# A nanobody on the helices and strand edge of a DUF4325 protein

The surface covered by this nanobody was made of two helices, the edge of a strand and a connecting loop. It belonged to a DUF4325 domain-containing protein from Nitrosomonadales.

Target sequence: MFTYQIKIADSDLASRQAAALLCAQIERRVLAGEKVAIDLSAVFSISESYADELFGVLALRYGLEWLTDHVALHNLKPFVFRAIADAIRQRLSSRSPSTPDIALLAARKALKQRQSRNI

Starting nanobody: EVQLVESGGGLVRAGGSLRLSCAASLRPFYLLLVLIGWFRQDPGKEREFVAAIDWRDGTTSYPDSVKGRFTISKDNARNAVYLQMNNLKPEDTAVYYCAVISPFTDDPNDVLYWGQGTQVTVSS

The predicted pose of the binder on its target:
Amino acid sequence: MFTYQIKIADSDLASRQAAALLCAQIERRVLAGEKVAIDLSAVFSISESYADELFGVLALRYGLEWLTDHVALHNLKPFVFRAIADAIRQRLSSRSPSTPDIALLAARKALKQRQSRNI
Amino acid sequence: EVQLVESGGGLVRAGGSLRLSCAASLRPFYLLLVLIGWFRQDPGKEREFVAAIDWRDGTTSYPDSVKGRFTISKDNARNAVYLQMNNLKPEDTAVYYCAVISPFTDDPNDVLYWGQGTQVTVSS
């Protein structure tokens, strides 16, 4: 399986338009049968709107399991991790009444992927 | 702000046992996403992955060098992670660090938060 590599050059991620373009790119790559790896080593800050438009939207559309299966995030700084996690949480809490089971299922399935990565 | 506080290090003879503790201050939702684990480092060497536990369901992972000798566990009430180290060898001598490992990563060395470290010394 091919993993498409993206290195984010910007230190401050704030444009909803840029987030939406990257979201669409990730969707196209996964549809083509690829995974996506994003290098965030240069990223110092991310706005709530950027995190929502990219990670919140992907979590809402496909669930956390899909996100952990197809998207890897490398070199996260703690603030960037928290913003991404908060965006995911907000969108998962706003899904239909059956949505709470998705978070539990995704956590269980993500573990199987981490075990695979450690081998 | 996240804090990781290690304790339980010390001096022990080869063949002995130690139990390390790590108290983590993390929001409950973040705990559902991450692994918490242990790394160790000898002077002049890179940090080596030792153990990790998925906070939600308790699944564990270890490198071959410590399998069967070390056990990681958690205590939900205390937000604490433990490393039980049995049959210790002189080569286990190192500074041991508690770590929060990034979600969505395929590299356990992709660490978000480090503890301060606790010394473990195994005498022959």

Residues are numbered sequentially along each chain, without an antibody numbering scheme. Every structure and effect on binding described here was computed, and none was measured.

At the start, the binder's CDR1 lay along the target helix bearing Phe81, Ala85 and Arg89. CDR3 also touched the target's Phe81 and followed its strand and loop from Leu73 to Pro78. Each variant was made from the best design so far and compared with it.

## CDR2 and the middle of CDR1

Predicted binding with D57R, in CDR2, improved greatly. The binder's Asp57 had made no steady contact, whereas arginine formed salt bridges with the target's Glu65 and Asp69 and a hydrogen bond to Thr68. The pose shifted, and the binder's Arg56 also paired with Glu65. A long, positive side chain probably suited this acidic patch, which would tend to repel aspartate. D57R was carried forward.

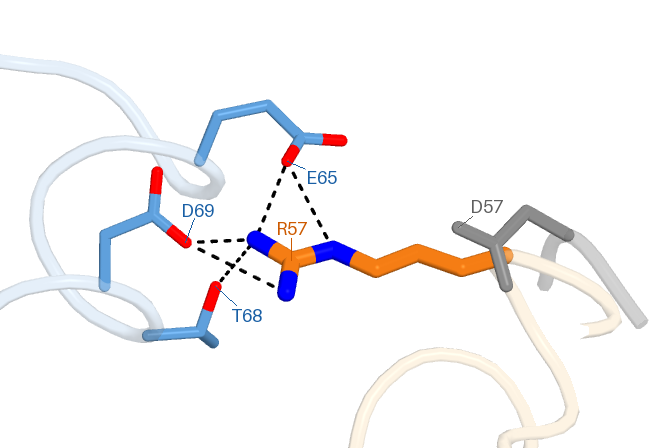
D57R beside the target's Glu65, Thr68 and Asp69, with the old side chain gray, the new one orange and target residues blue. In every panel, a dashed line is a polar contact in that particular model; the discussion ignores those that don't recur across predictions.

As for L33K, in CDR1, the binder was predicted to bind far worse. Leucine had nestled against the target's Leu64, Phe81 and Ala85, and with lysine no reliable pose emerged. The likely cost was burying a charge among nonpolar side chains.

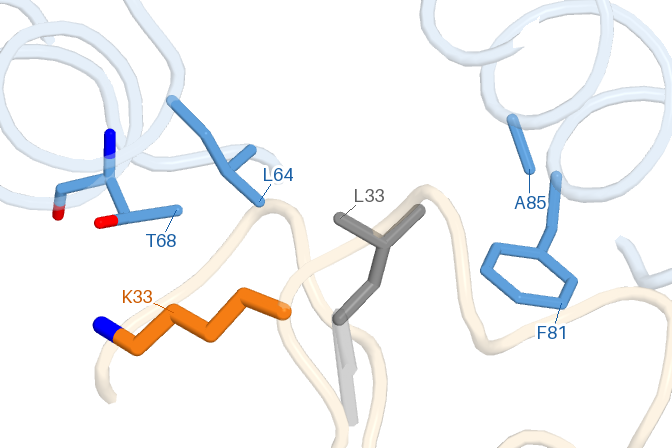
L33K laid onto the earlier pose, with the target's Leu64, Thr68, Phe81 and Ala85.

## The rims of the site

The takeaway for D110G, in CDR3, was that predicted binding deteriorated. Aspartate had rested on the target's His74 and hydrogen-bonded to the backbone of Asn75. Glycine, with no side chain, did neither, which suggests that this polar attachment helped hold the loop.

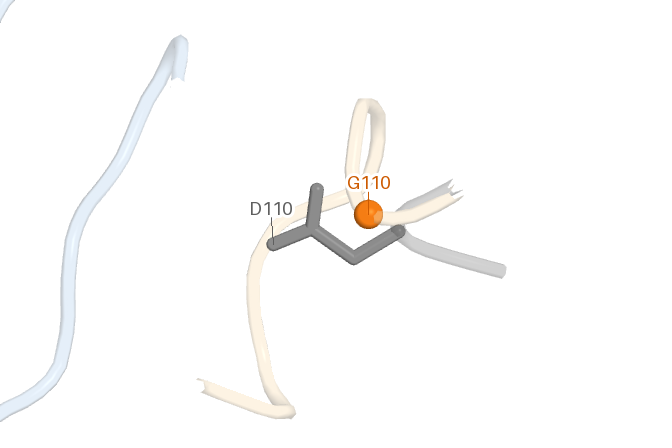
D110G in the binder's CDR3, with no target residue near enough to be drawn.

Modelled binding with F29L, in CDR1, worsened. Phenylalanine had spanned the target's Ile88, Arg89 and Leu92, but leucine reached only Arg89. The binder's Tyr30 and Leu33 also lost touch with the target's Phe81. A broad ring seemed to cover this helix better.

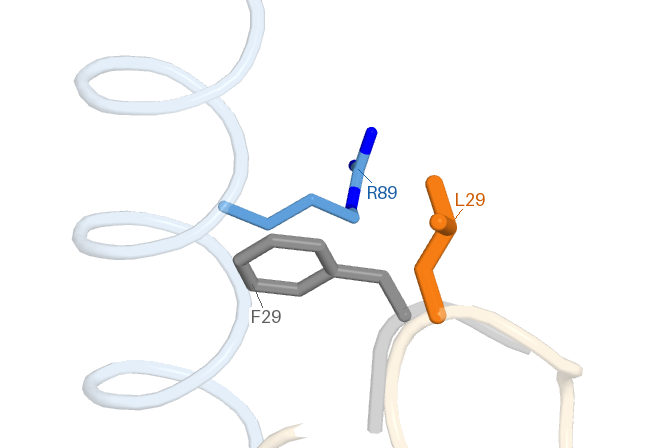
F29L next to the target's Arg89.

With F29I+R57H, the binder ended up far worse in predicted binding. Isoleucine likewise touched only the target's Arg89. Histidine, shorter than arginine and mostly neutral, lost the salt bridges to the target's Glu65 and Asp69, and the pose moved. Either substitution could have contributed.

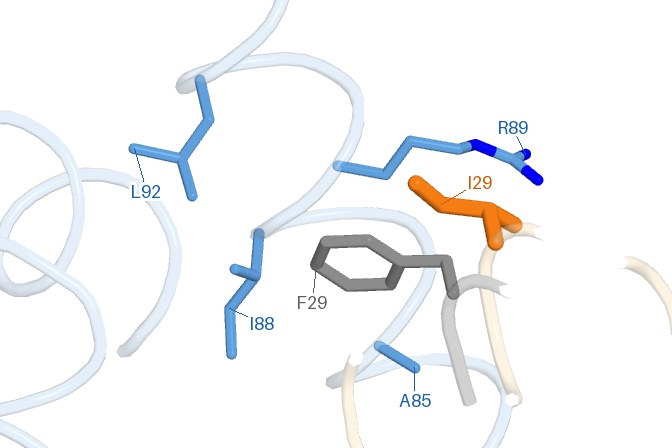
F29I with the target's Ala85, Ile88, Arg89 and Leu92.

## The Glu65 helix and the nonpolar centre

For R56H, in CDR2, the prediction was much weaker binding. Arginine had lain against the target's Leu64, paired with Glu65 and hydrogen-bonded to Thr68. Histidine contacted only Glu65, through packing and a hydrogen bond, and the binder's Arg57 lost its own bridge to that residue. Both reach and charge appeared to matter.

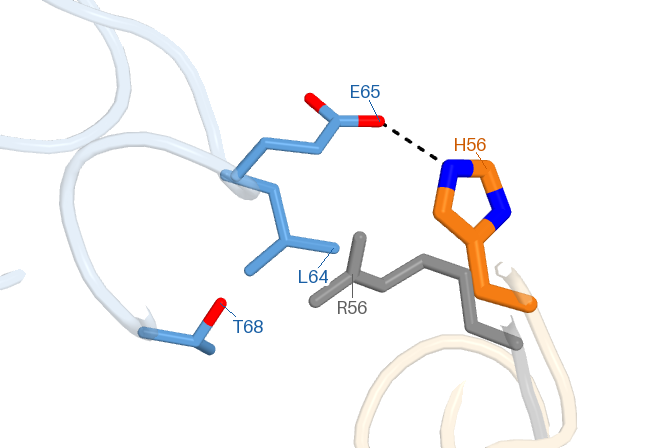
R56H with the target's Leu64, Glu65 and Thr68.

Computed binding with R56N+F104M also fell sharply. Asparagine only grazed the target's Glu65. In CDR3, methionine stayed against the target's Thr68, Ala72 and Leu73 and added Val71, but lost phenylalanine's contact with Leu67 and its backbone hydrogen bond to Leu73. New contacts elsewhere did not compensate, and the two effects could not be separated.

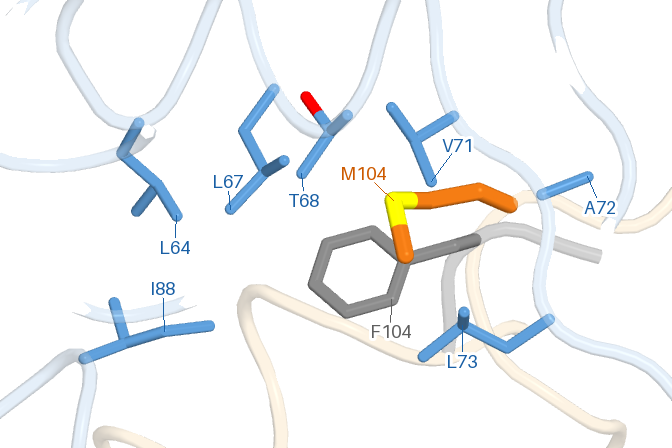
F104M among target residues including Leu67, Thr68, Val71, Ala72 and Leu73.

As for L112V, in CDR3, the binder was expected to bind worse. Leucine had touched the target's Leu76 and Phe81. The shorter valine exchanged Leu76 for Pro78, while the binder's Leu33 slipped off Phe81. Despite gains nearby, the nonpolar centre may have been less snugly filled.

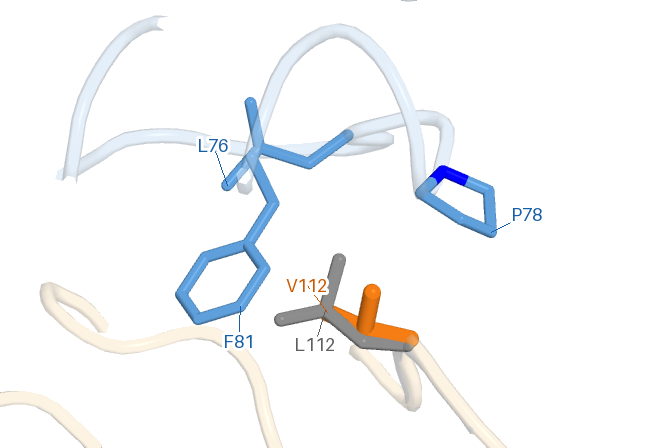
L112V with the target's Leu76, Pro78 and Phe81.

## The strand edge and the Asp86 helix

The takeaway for L35K+D110E was improved predicted binding. The binder's position 35, in CDR1, made no steady contact as either residue. At 110, glutamate preserved the contacts with the target's His74 and Asn75 backbone and added a hydrogen bond to His74. Its extra reach plausibly helped, although neither substitution was tried alone. Both were kept.

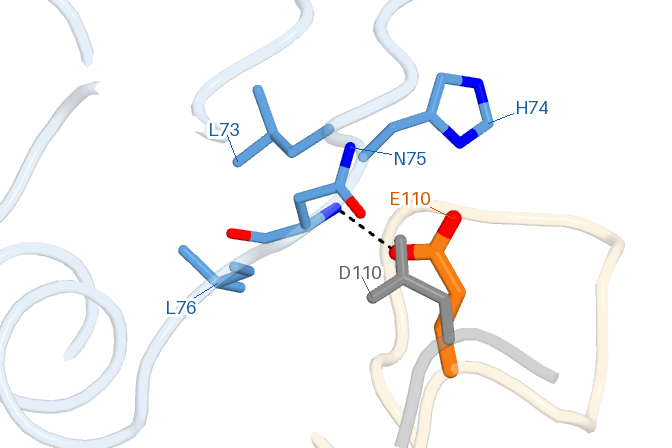
D110E alongside the target's Leu73, His74, Asn75 and Leu76.

Predicted binding with D106R+P108L, both in CDR3, improved. Neither original residue had made steady contact. Leucine made none either, and arginine sat near the target's Lys35, a like charge, so direct contacts did not explain the gain. The loop may have settled differently, since the binder's Pro103 now touched the target's Leu76, Phe104 reached Ile88, and Thr105 hydrogen-bonded to His74. This became the best design so far.

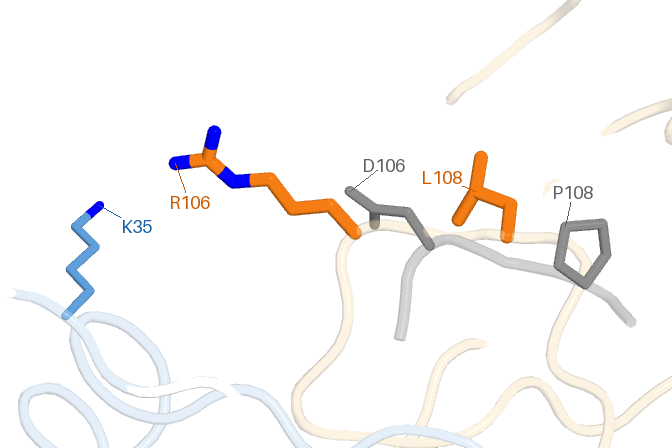
D106R+P108L with the target's Lys35.

With F29H, the binder was predicted to bind about as well as before. Histidine gave up the target's Ile88 and Leu92, but kept Arg89, touched Ala85 and hydrogen-bonded to Asp86, which the binder's Arg27 and Tyr30 released. A flat ring able to make a polar bond may have offered a fair exchange that leucine could not. Phenylalanine stayed.

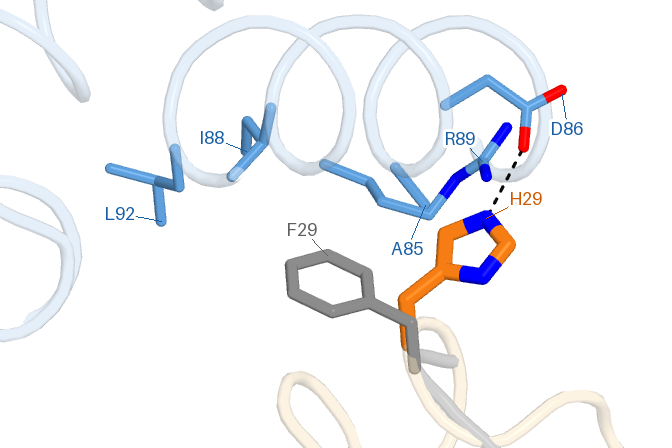
F29H with the target's Ala85, Asp86, Ile88, Arg89 and Leu92.

For T105S, in CDR3, the prediction was weaker binding. Serine retained threonine's hydrogen bond to the target's His74, and other binder residues even gained contacts, leaving the decline unexplained. Threonine's branched side chain may have steadied the loop.

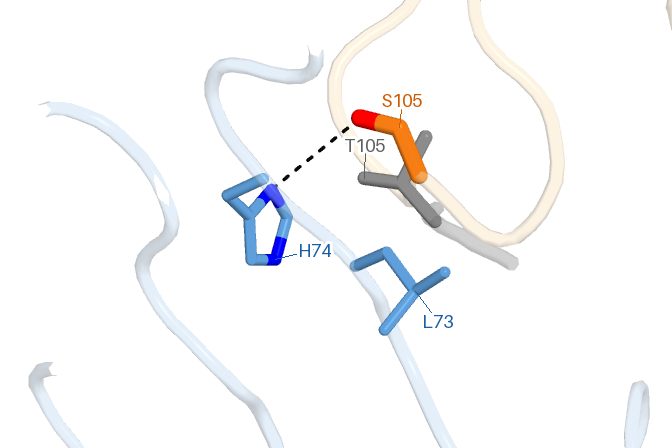
T105S beside the target's Leu73 and His74.

Modelled binding with Y30H+T105S worsened as well. In CDR1, histidine kept tyrosine's contacts with the target's Phe81 and Ala85 and its hydrogen bond to Asp86, but no longer lay against Arg82 or Asp86. Serine this time lost the bond to the target's His74. Because T105S had been unfavorable alone, histidine's share was uncertain.

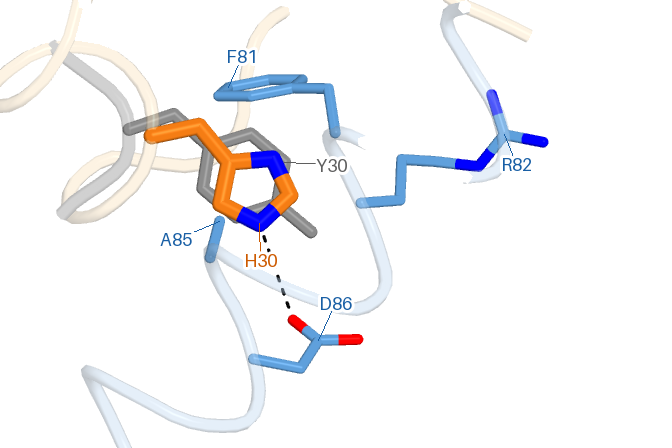
Y30H with the target's Phe81, Arg82, Ala85 and Asp86.

## Around Phe81 and the adjoining loop

As for V34I+R56N, the binder ended up with weaker predicted binding. In CDR1, isoleucine touched the target's Phe81 as valine had, though the binder's Leu33 lost that contact. Asparagine gave up arginine's hold on the target's Leu64, Glu65 and Thr68. That loss fitted the earlier results at 56, but the bulkier isoleucine could also have contributed.

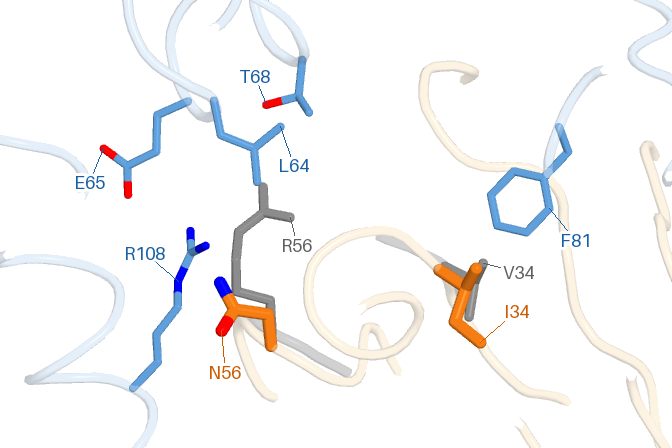
V34I+R56N with the target's Leu64, Glu65, Thr68, Phe81 and Arg108.

The takeaway for Y113A, in CDR3, was a decline in predicted binding. Tyrosine had covered the target's Pro78 and Phe81 and hydrogen-bonded to Arg82. Alanine reached none of them, and the binder's Leu112 lost the target's Leu76. A large ring with a polar tip seemed well matched to this mixed surface.

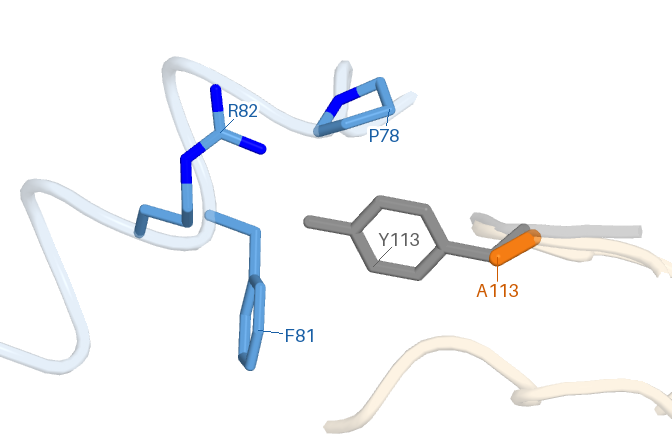
Y113A with the target's Pro78, Phe81 and Arg82.

Computed binding with S102K+F104M, both in CDR3, worsened greatly. Where serine had brushed the target's Leu76, lysine packed against it and hydrogen-bonded to its backbone. Methionine kept the backbone bond to the target's Leu73 and added Val71, but lost Leu64 and Ile88. A flexible chain may have filled this hollow less well than a ring, although F104M was never tested alone.

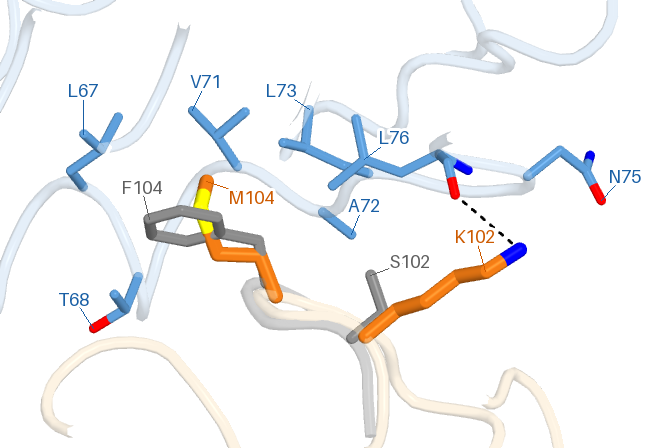
S102K+F104M with target residues including Leu67, Thr68, Val71, Leu73 and Leu76.

With R106Y+E110V, also in CDR3, the binder was expected to bind far worse. Tyrosine removed the like-charge pairing and settled against the target's Lys35 and Ala72. Valine still touched the target's His74 but could not hydrogen-bond to it or to Asn75 as glutamate had. This echoed D110G, though tyrosine's part remained unknown.

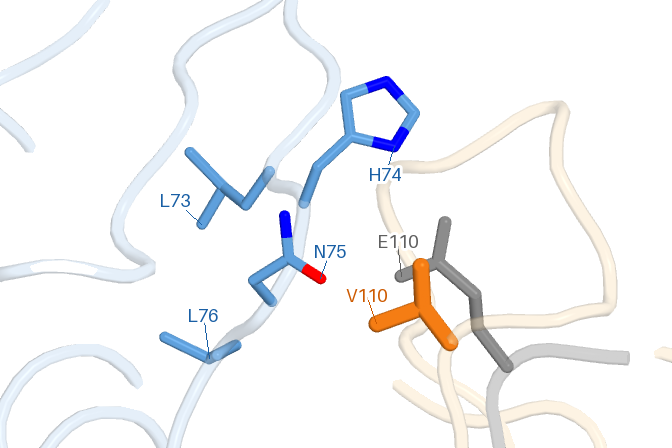
E110V alongside the target's Leu73, His74, Asn75 and Leu76.

## The whole interface

The best design overall carried L35K+D57R+D106R+P108L+D110E. Its interface was confidently modelled, and its predicted binding was far better than the starting nanobody's.

Final nanobody: EVQLVESGGGLVRAGGSLRLSCAASLRPFYLLLVKIGWFRQDPGKEREFVAAIDWRRGTTSYPDSVKGRFTISKDNARNAVYLQMNNLKPEDTAVYYCAVISPFTRDLNEVLYWGQGTQVTVSS

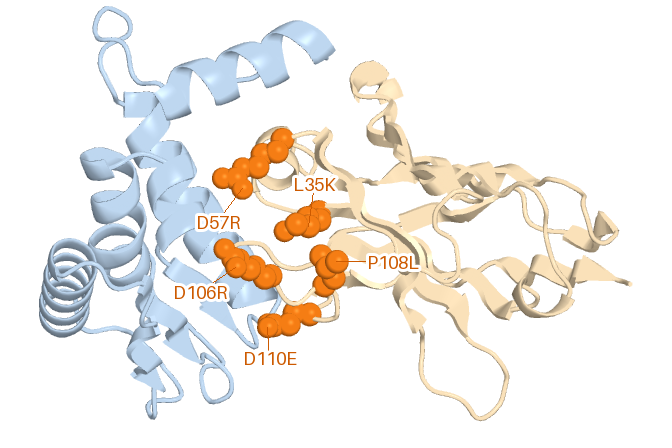
The final complex, with the target pale blue, the binder pale orange and the side chains that differ from the start as orange spheres.

The predictions favored a nonpolar centre held by polar contacts at its edges. In the centre, the binder's Leu33, Val34, Pro103 and Leu112 surrounded the target's Phe81, while Phe104 sat among the target's Leu64, Leu67, Leu73 and Ile88. Rings were preferred around it, with phenylalanine or histidine at binder position 29 and tyrosine at 113 and possibly 30.

At the edges, the predictions favored arginines at binder positions 56 and 57, facing the target's Glu65 and Asp69. They also favored threonine at 105 and an acidic side chain at 110, along the target's His74 and Asn75. They argued against a charge at 33, aliphatic replacements at 29, smaller side chains at 112 and 113, and giving up either CDR2 arginine or the hydrogen bonds at 110.